# Fitting a helical minibinder to a DUF4440 domain-containing protein

How do helices grip a surface built mostly from strands? On this target, a DUF4440 domain-containing protein from Pseudomonadota, the site mixes leucine, valine and methionine with charged side chains and serine-bearing loops. A binder must cover the greasy patches without stranding polar groups away from water.

Target sequence: MSKTSPVVRAALAVMDQHITALNTHDEEALAQTLHFPHVRLSSAGLKIWPMASSYFEDFRARAGGSWHHSAFNDIQILAESAEKVHLDAEIIRFDAQKTVLTRFRSLWVITFEEGRWAAKMRSSFAAL

Starting binder, 73 residues: GVDDPDKLSPEERAAYERRLAQLKAFAREFKARARADGGNAEIYRAIREKLLSMIDIVLYSLNGDPSFNREEV

Folding the sequences together gives this model.
């Protein structure tokens, strides 16, 4: 499976932009990596963001007070088409001392819609 | 060899099947919300379409292709 196709490169750029924006608390950049309404399913249930305004605050509440930064690891491309990529990634959350707080896998749908690549939805195997 | 991400352990398969059931239940819920609340119907249909898209991914992971009637949910 080629990781270098233009479509796959676009999806990987979205993932990189997402984690960079998250880690630098850049809410405008973070919103640009998402399509709204954005949908996340976890083991605790379904979360929907109709728009960007509460997204980062909701993440901070979910990640907890010890959260400092996150990383994506072991990204696997599951399928691609001209305007959509399905991928699976490990997410790792760290505290300020680089201690792992949690890690889990998540399925992501990245799409080209409204003139940009962004995450449409994800299914996270996190507890929350 | 080359990794085979299509092979699921029994535990992985069970987790994906539980997630599929959750997604279908939510898709049905938002269909019902769209019928019950005409003022928000377009938003609810948009949410349902995203849930249907995730169902496709989970079915692809379980079965190699999605065999799914979208009118079912």
């Amino acid at each position: 499976m080629s990781k270098t196709s233009p479509v796959v490169r676009a999806a990987l750029a979205v993932m990189d932009q997402h984690i960079t924006a998250l880690n630098t608390h850049d809410e405008e950049a973070l919103a640009q990596t998402l399509h709204f309404p954005h949908v996340r399913l976890s083991s605790a249930g379904l979360k929907i963001w109709p728009m960007a305004s509460s997204y980062f605050e909701d993440f901070r509440a979910r990640a907890g007070g010890s959260w400092h930064h996150s990383a994506f690891n072991d990204i696997q491309i599951l399928a691609e088409s001209a305007e959509k990529v399905h991928l699976d990634a490990e997410i790792i959350r760290f505290d300020a001392q680089k201690t792992v707080l949690t890690r889990f896998r998540s399925l992501w749908v990245i799409t080209f819609e409204e003139g940009r690549w962004a995450a449409k939805m994800r299914s996270s195997f996190a507890a929350l | 060899g080359v990794d085979d991400p299509d092979k699921l352990s029994p535990e992985e398969r069970a987790a994906y099947e539980r997630r599929l059931a959750q997604l279908k239940a939510f898709a049905r819920e938002f269909k019902a919300r769209a019928r019950a609340d005409g003022g928000n119907a377009e938003i609810y249909r948009a949410i349902r379409e995203k849930l249907l898209s995730m169902i496709d991914i989970v079915l692809y992971s379980l079965n190699g292709d999605p065999s799914f009637n979208r009118e079912e949910v």

All structures and binding outcomes here are computed predictions, not measurements. Each candidate is made from, and compared with, the best design so far, called the reference.

## 1. F30A

Problem: How does the variant with F30A, in helix 1, bind compared with the reference?

Solution: It is predicted to bind more weakly. Binder Phe30 rests against target Leu46 and Ile48, and with alanine no reliable binding arrangement emerges. A methyl group probably cannot cover this hydrophobic pair.

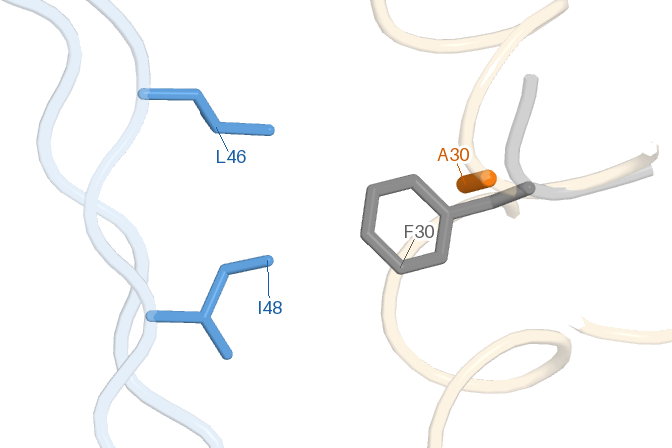
F30A beside target Leu46 and Ile48, with the old side chain gray, the new one orange and target residues blue. Dashes in these pictures mark polar contacts in a single prediction; a bond that most other predictions lack is treated as absent in the text.

## 2. Q22L

Problem: Would Q22L, in helix 1, make the binder better?

Solution: Probably not; it looks worse. Binder Gln22 only brushes target Leu41, Ser42 and Ser43, and the leucine variant cannot be placed with confidence. A polar side chain may better suit this serine-lined edge.

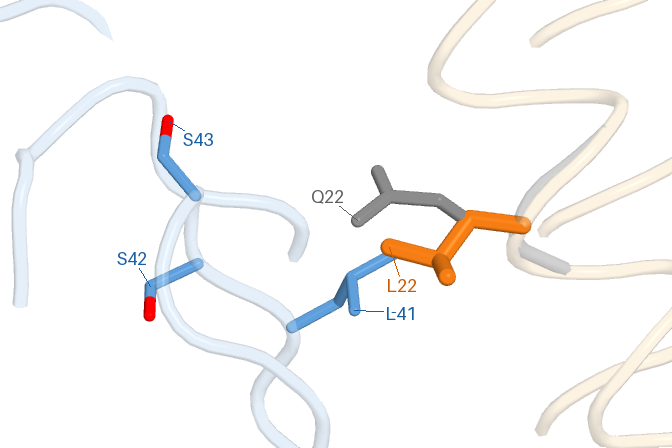
Q22L laid onto the earlier design's pose, near target Leu41, Ser42 and Ser43.

## 3. Y60R

Problem: What happens to affinity when Y60R is introduced into helix 2?

Solution: Predicted affinity falls. Binder Tyr60 grazes target Leu78 and Ala79, and exchanging its ring for a flexible, positive side chain leaves the docking uncertain. Such faint contacts do not explain the loss.

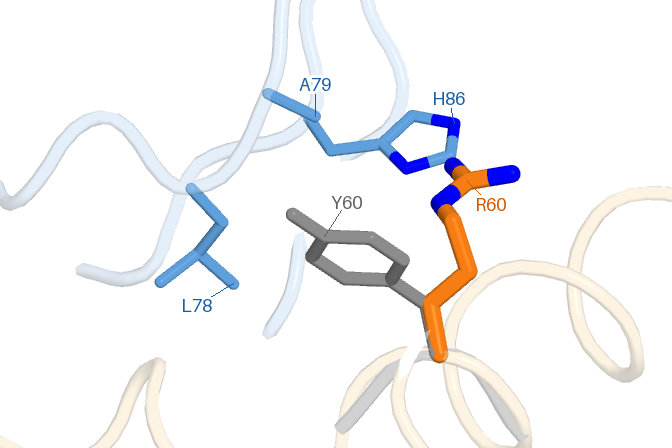
Y60R laid onto the earlier design's pose, near target Leu78, Ala79 and His86.

## 4. L51Y

Problem: Would L51Y, in helix 2, be worth keeping?

Solution: No, modelled binding declines. Binder Leu51 lies just within reach of target Leu46 and Met121, while the variant finds no convincing fit. Tyrosine's larger, hydroxyl-tipped ring may be hard to accommodate.

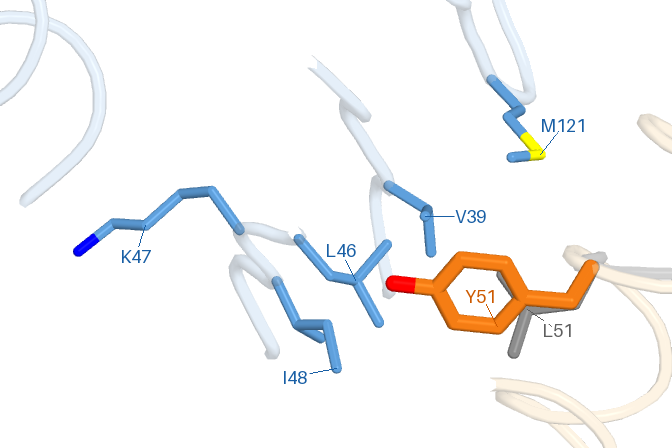
L51Y laid onto the earlier design's pose, near target Val39, Leu46, Ile48 and Met121.

## 5. A15M and L51I

Problem: How does a candidate with A15M in helix 1 and L51I in helix 2 bind?

Solution: It is expected to bind more weakly than the reference. Binder Ala15 skims target Phe125, and binder Leu51 skims target Leu46 and Met121. Lengthening the former and moving the latter's branch toward the backbone leaves the complex ill defined, and either change could be responsible.

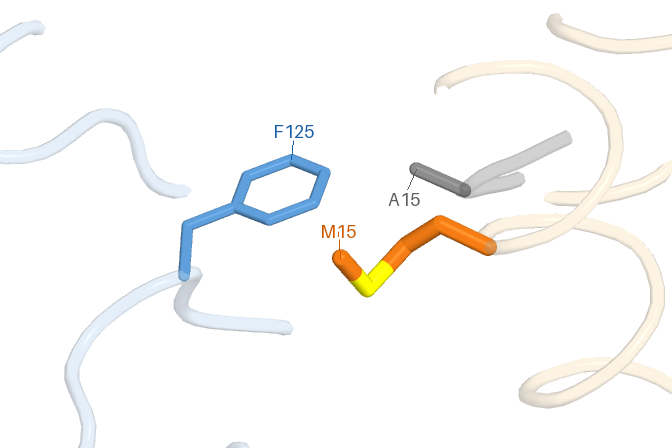
A15M beside target Phe125.

## 6. R19H

Problem: Would R19H, in helix 1, improve the binder?

Solution: Probably not; the prediction is worse. Binder Arg19 lies against target Leu41 and Phe125 and hydrogen-bonds to target Ser123 and the backbone of Ser124. The histidine variant has no dependable placement, perhaps because its short ring cannot span these partners.

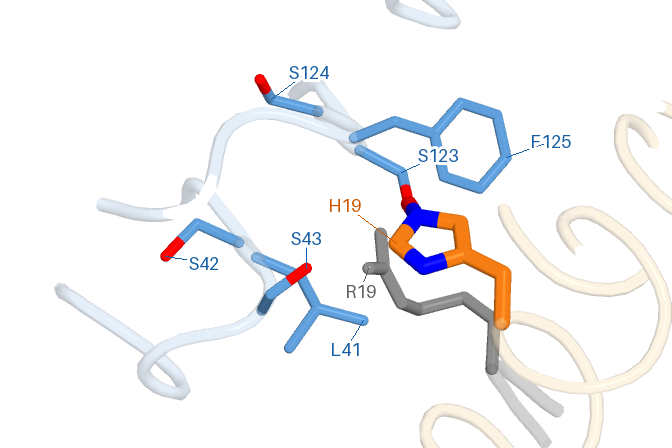
R19H among target Leu41, Ser123, Ser124 and Phe125.

## 7. L23A and I57Q

Problem: What happens to affinity with L23A in helix 1 and I57Q in helix 2?

Solution: Computed affinity falls. Binder Leu23 meets target Leu41, and binder Ile57 covers target His86, Leu107 and Val109; the variant's position is unresolved. Both substitutions remove hydrophobic surface, a plausible cost, but their effects cannot be separated.

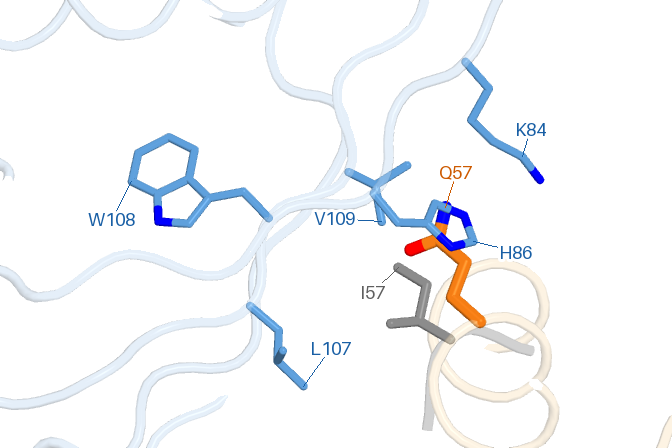
I57Q laid onto the earlier design's pose, near target His86, Leu107 and Val109.

## 8. L23V and I47Q

Problem: Would L23V be worth adopting together with I47Q in helix 2?

Solution: No, predicted binding declines. Valine shortens the binder's reach toward target Leu41, while glutamine puts an amide where binder Ile47 meets target Ile48. No trustworthy arrangement results, and either substitution may have spoiled a nonpolar contact.

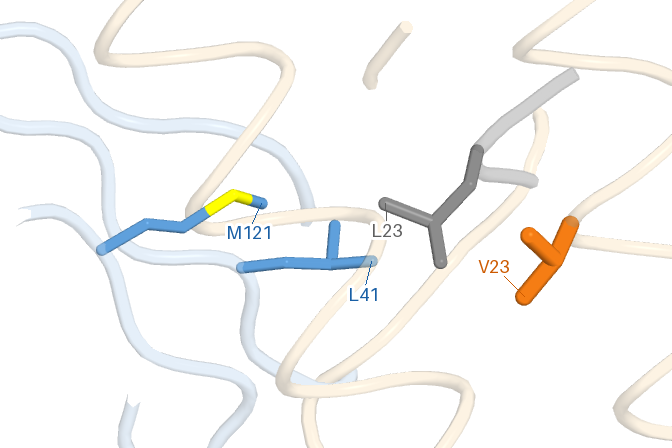
L23V laid onto the earlier design's pose, near target Leu41 and Met121.

## 9. K50A

Problem: How does the variant with K50A, in helix 2, compare with the reference?

Solution: It is predicted to bind far more tightly and replaces the starting design as the reference. Binder Lys50 hydrogen-bonds to the backbone of target Pro37 and contacts target Pro37, Val39, Lys120 and Met121. Alanine keeps only the Lys120 and Met121 contacts, but binder Gln22 now settles against target Leu41, and binder Ala46 and Ile47 against target Pro37.

A likely reading is that lysine props the surfaces apart and holds a positive charge beside target Lys120, costing more than its hydrogen bond repays.

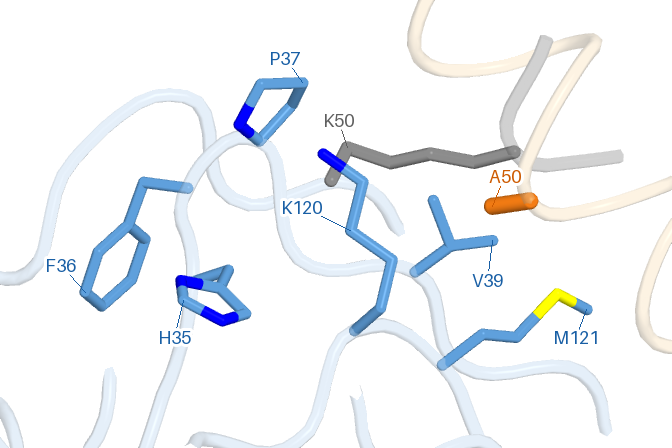
K50A among target Pro37, Val39, Lys120 and Met121.

## 10. R19N

Problem: Would R19N make the binder better?

Solution: Probably not; it looks worse. Asparagine retains the hydrogen bond to target Ser123 and the contact with Phe125, but loses target Leu41, Ser42 and the Ser124 backbone. Binder Ala50 gains contact with target Val39, apparently too little to offset the shorter reach.

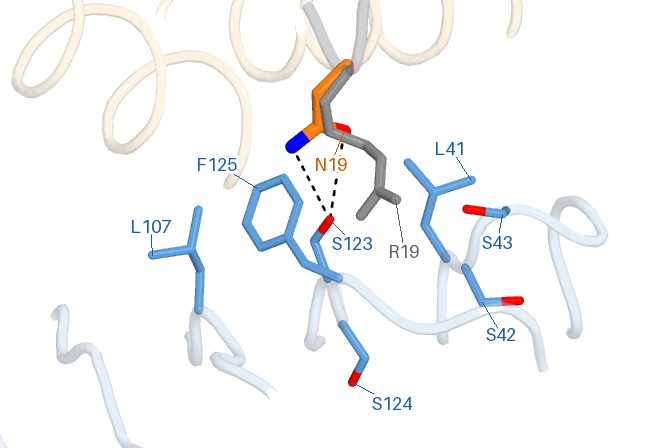
R19N among target Leu41, Ser42, Ser123, Ser124 and Phe125.

## 11. I43M and M54H

Problem: What happens to affinity when I43M and M54H enter helix 2 together?

Solution: Predicted affinity falls sharply. Binder Met43 keeps isoleucine's contact with target Pro37 and adds Pro50. Binder His54 keeps methionine's target partners, Leu107, Met121, Arg122 and Ser123, adding Val109 and a hydrogen bond to the Ser123 backbone. Burying a rigid, polar ring may outweigh these gains, though this candidate isolates neither substitution.

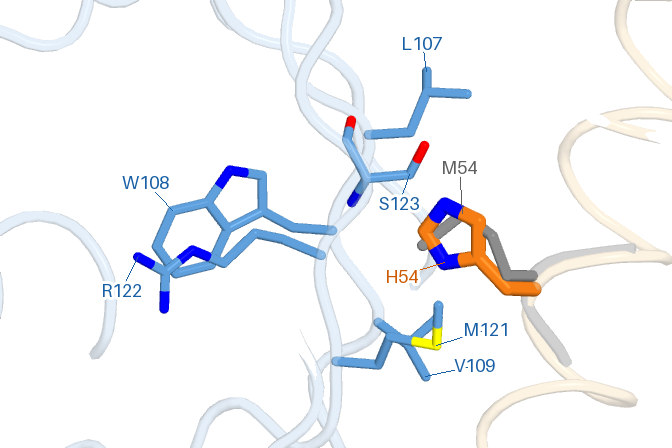
M54H among target Leu107, Val109, Met121, Arg122 and Ser123.

## 12. I43M and D56E

Problem: Would I43M be worth keeping alongside D56E, also in helix 2?

Solution: Yes, modelled binding improves, and both join K50A in the reference. Binder Met43 again spans target Pro37 and Pro50. Binder Asp56 scarcely reaches target His86, whereas the longer glutamate forms a salt bridge with target Lys84. Either substitution could supply the gain, but the result suggests that M54H caused the previous loss.

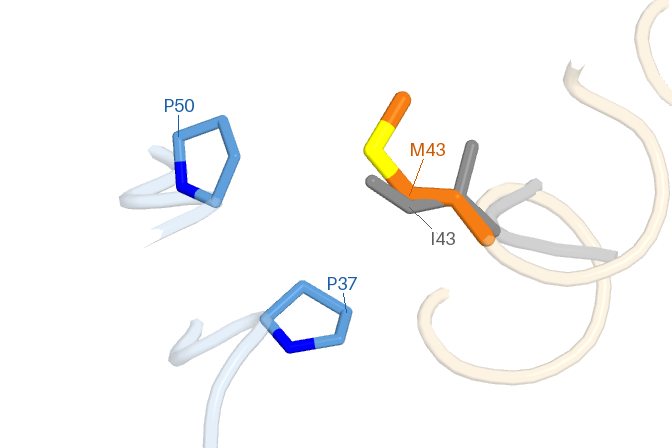
I43M beside target Pro37 and Pro50.

## 13. R19L

Problem: How does the R19L variant bind compared with the reference?

Solution: It is predicted to bind far more weakly. Leucine touches only target Phe125, and its side chain cannot make arginine's hydrogen bonds. Although binder Ala50 gains target Val39, binder Ala15 loses target Phe125, binder Met43 loses target Pro37, and binder Ser53 loses its hydrogen bond to target Lys84. Taken with histidine and asparagine, this suggests the position needs both length and a polar tip.

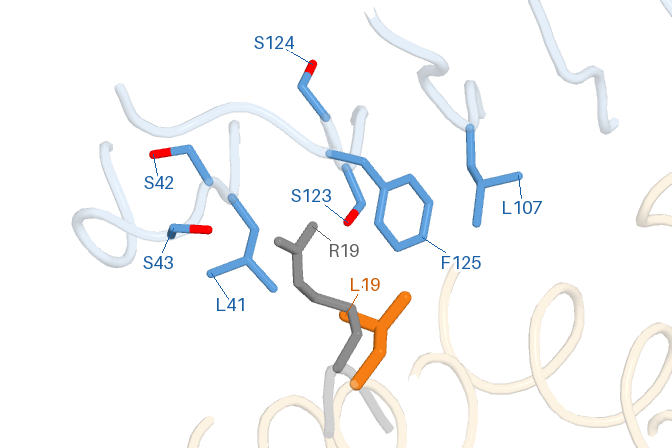
R19L among target Leu41, Ser42, Ser123, Ser124 and Phe125.

## 14. A46K

Problem: Would A46K, in helix 2, make the binder better?

Solution: Probably not; it looks unchanged, so the reference stays. Lysine preserves alanine's contact with target Pro37 and adds a salt bridge to target Glu114. That attraction may only just repay the cost of shedding water and immobilizing a flexible side chain.

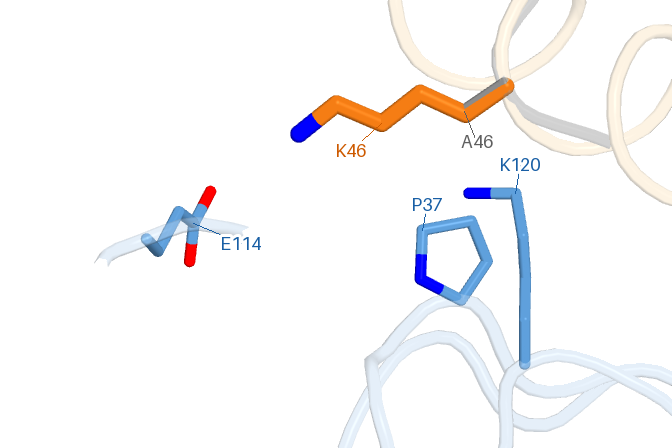
A46K near target Pro37, Glu114 and Lys120.

## 15. A46S

Problem: What happens to affinity when A46S is introduced?

Solution: Computed affinity holds about steady, and alanine is retained. Serine still meets target Pro37 and adds a hydrogen bond to target Lys120, while binder Ala15 loses target Phe125. The new bond may be worth little more than the bonds to water it replaces.

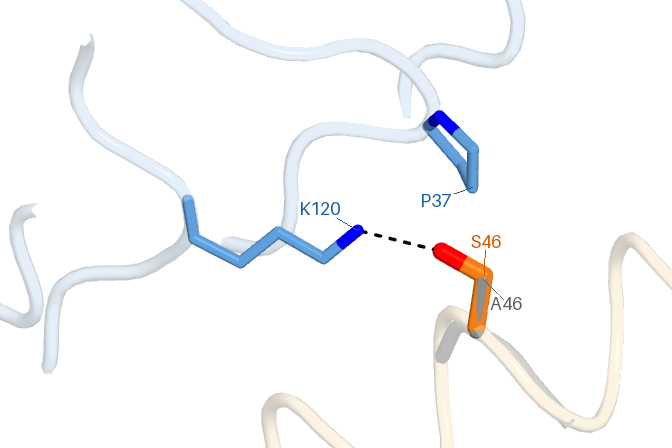
A46S near target Pro37 and Lys120.

## 16. M54F

Problem: Would M54F be worth adopting?

Solution: No, predicted binding declines steeply. Phenylalanine keeps methionine's partners and adds target Val109. However, binder Ile47 loses target Pro37, binder Ala50 loses target Lys120, and binder Ser53 loses its bond to target Lys84. As with histidine, a rigid ring seems to fit poorly where flexible methionine can follow the strands.

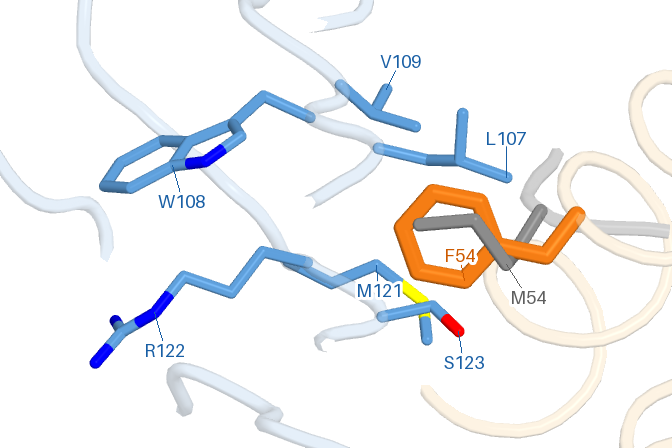
M54F among target Leu107, Val109, Met121, Arg122 and Ser123.

## What this target wants from a binder

The best design is candidate 12, carrying I43M, K50A and D56E. It is predicted to bind far better than the start, with a confidently modelled interface.

Final sequence: GVDDPDKLSPEERAAYERRLAQLKAFAREFKARARADGGNAEMYRAIREALLSMIEIVLYSLNGDPSFNREEV

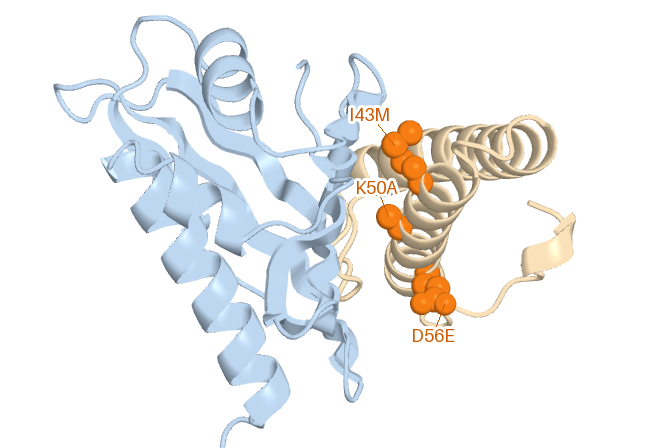
The final complex, with the target pale blue, the binder pale orange and side chains that differ from the start as orange spheres.

On binder helix 1, the predictions favor Arg19, long and polar enough to lie along target Leu41 and Phe125 while bonding to target Ser123 and Ser124. Hydrophobic binder Leu23, Phe26 and Phe30 cover the patch formed by target Leu41 and Leu46.

On helix 2, they favor small Ala50 against target Lys120 and Met121, and flexible Met54 against target Leu107 and Met121, flanked by the binder's nonpolar Ile47 and Ile57. Binder Met43 and Glu56 are favored as a pair, reaching the target's prolines and Lys84 respectively. Binder position 46 accepts alanine, serine or lysine about equally.

In the binder, the predictions argue against lysine at 50, rings at 54, shorter side chains at 19 and stripping hydrophobic bulk from the contact face. They favor side chains that let both helices sit closely on the target, even where another choice offers an extra hydrogen bond.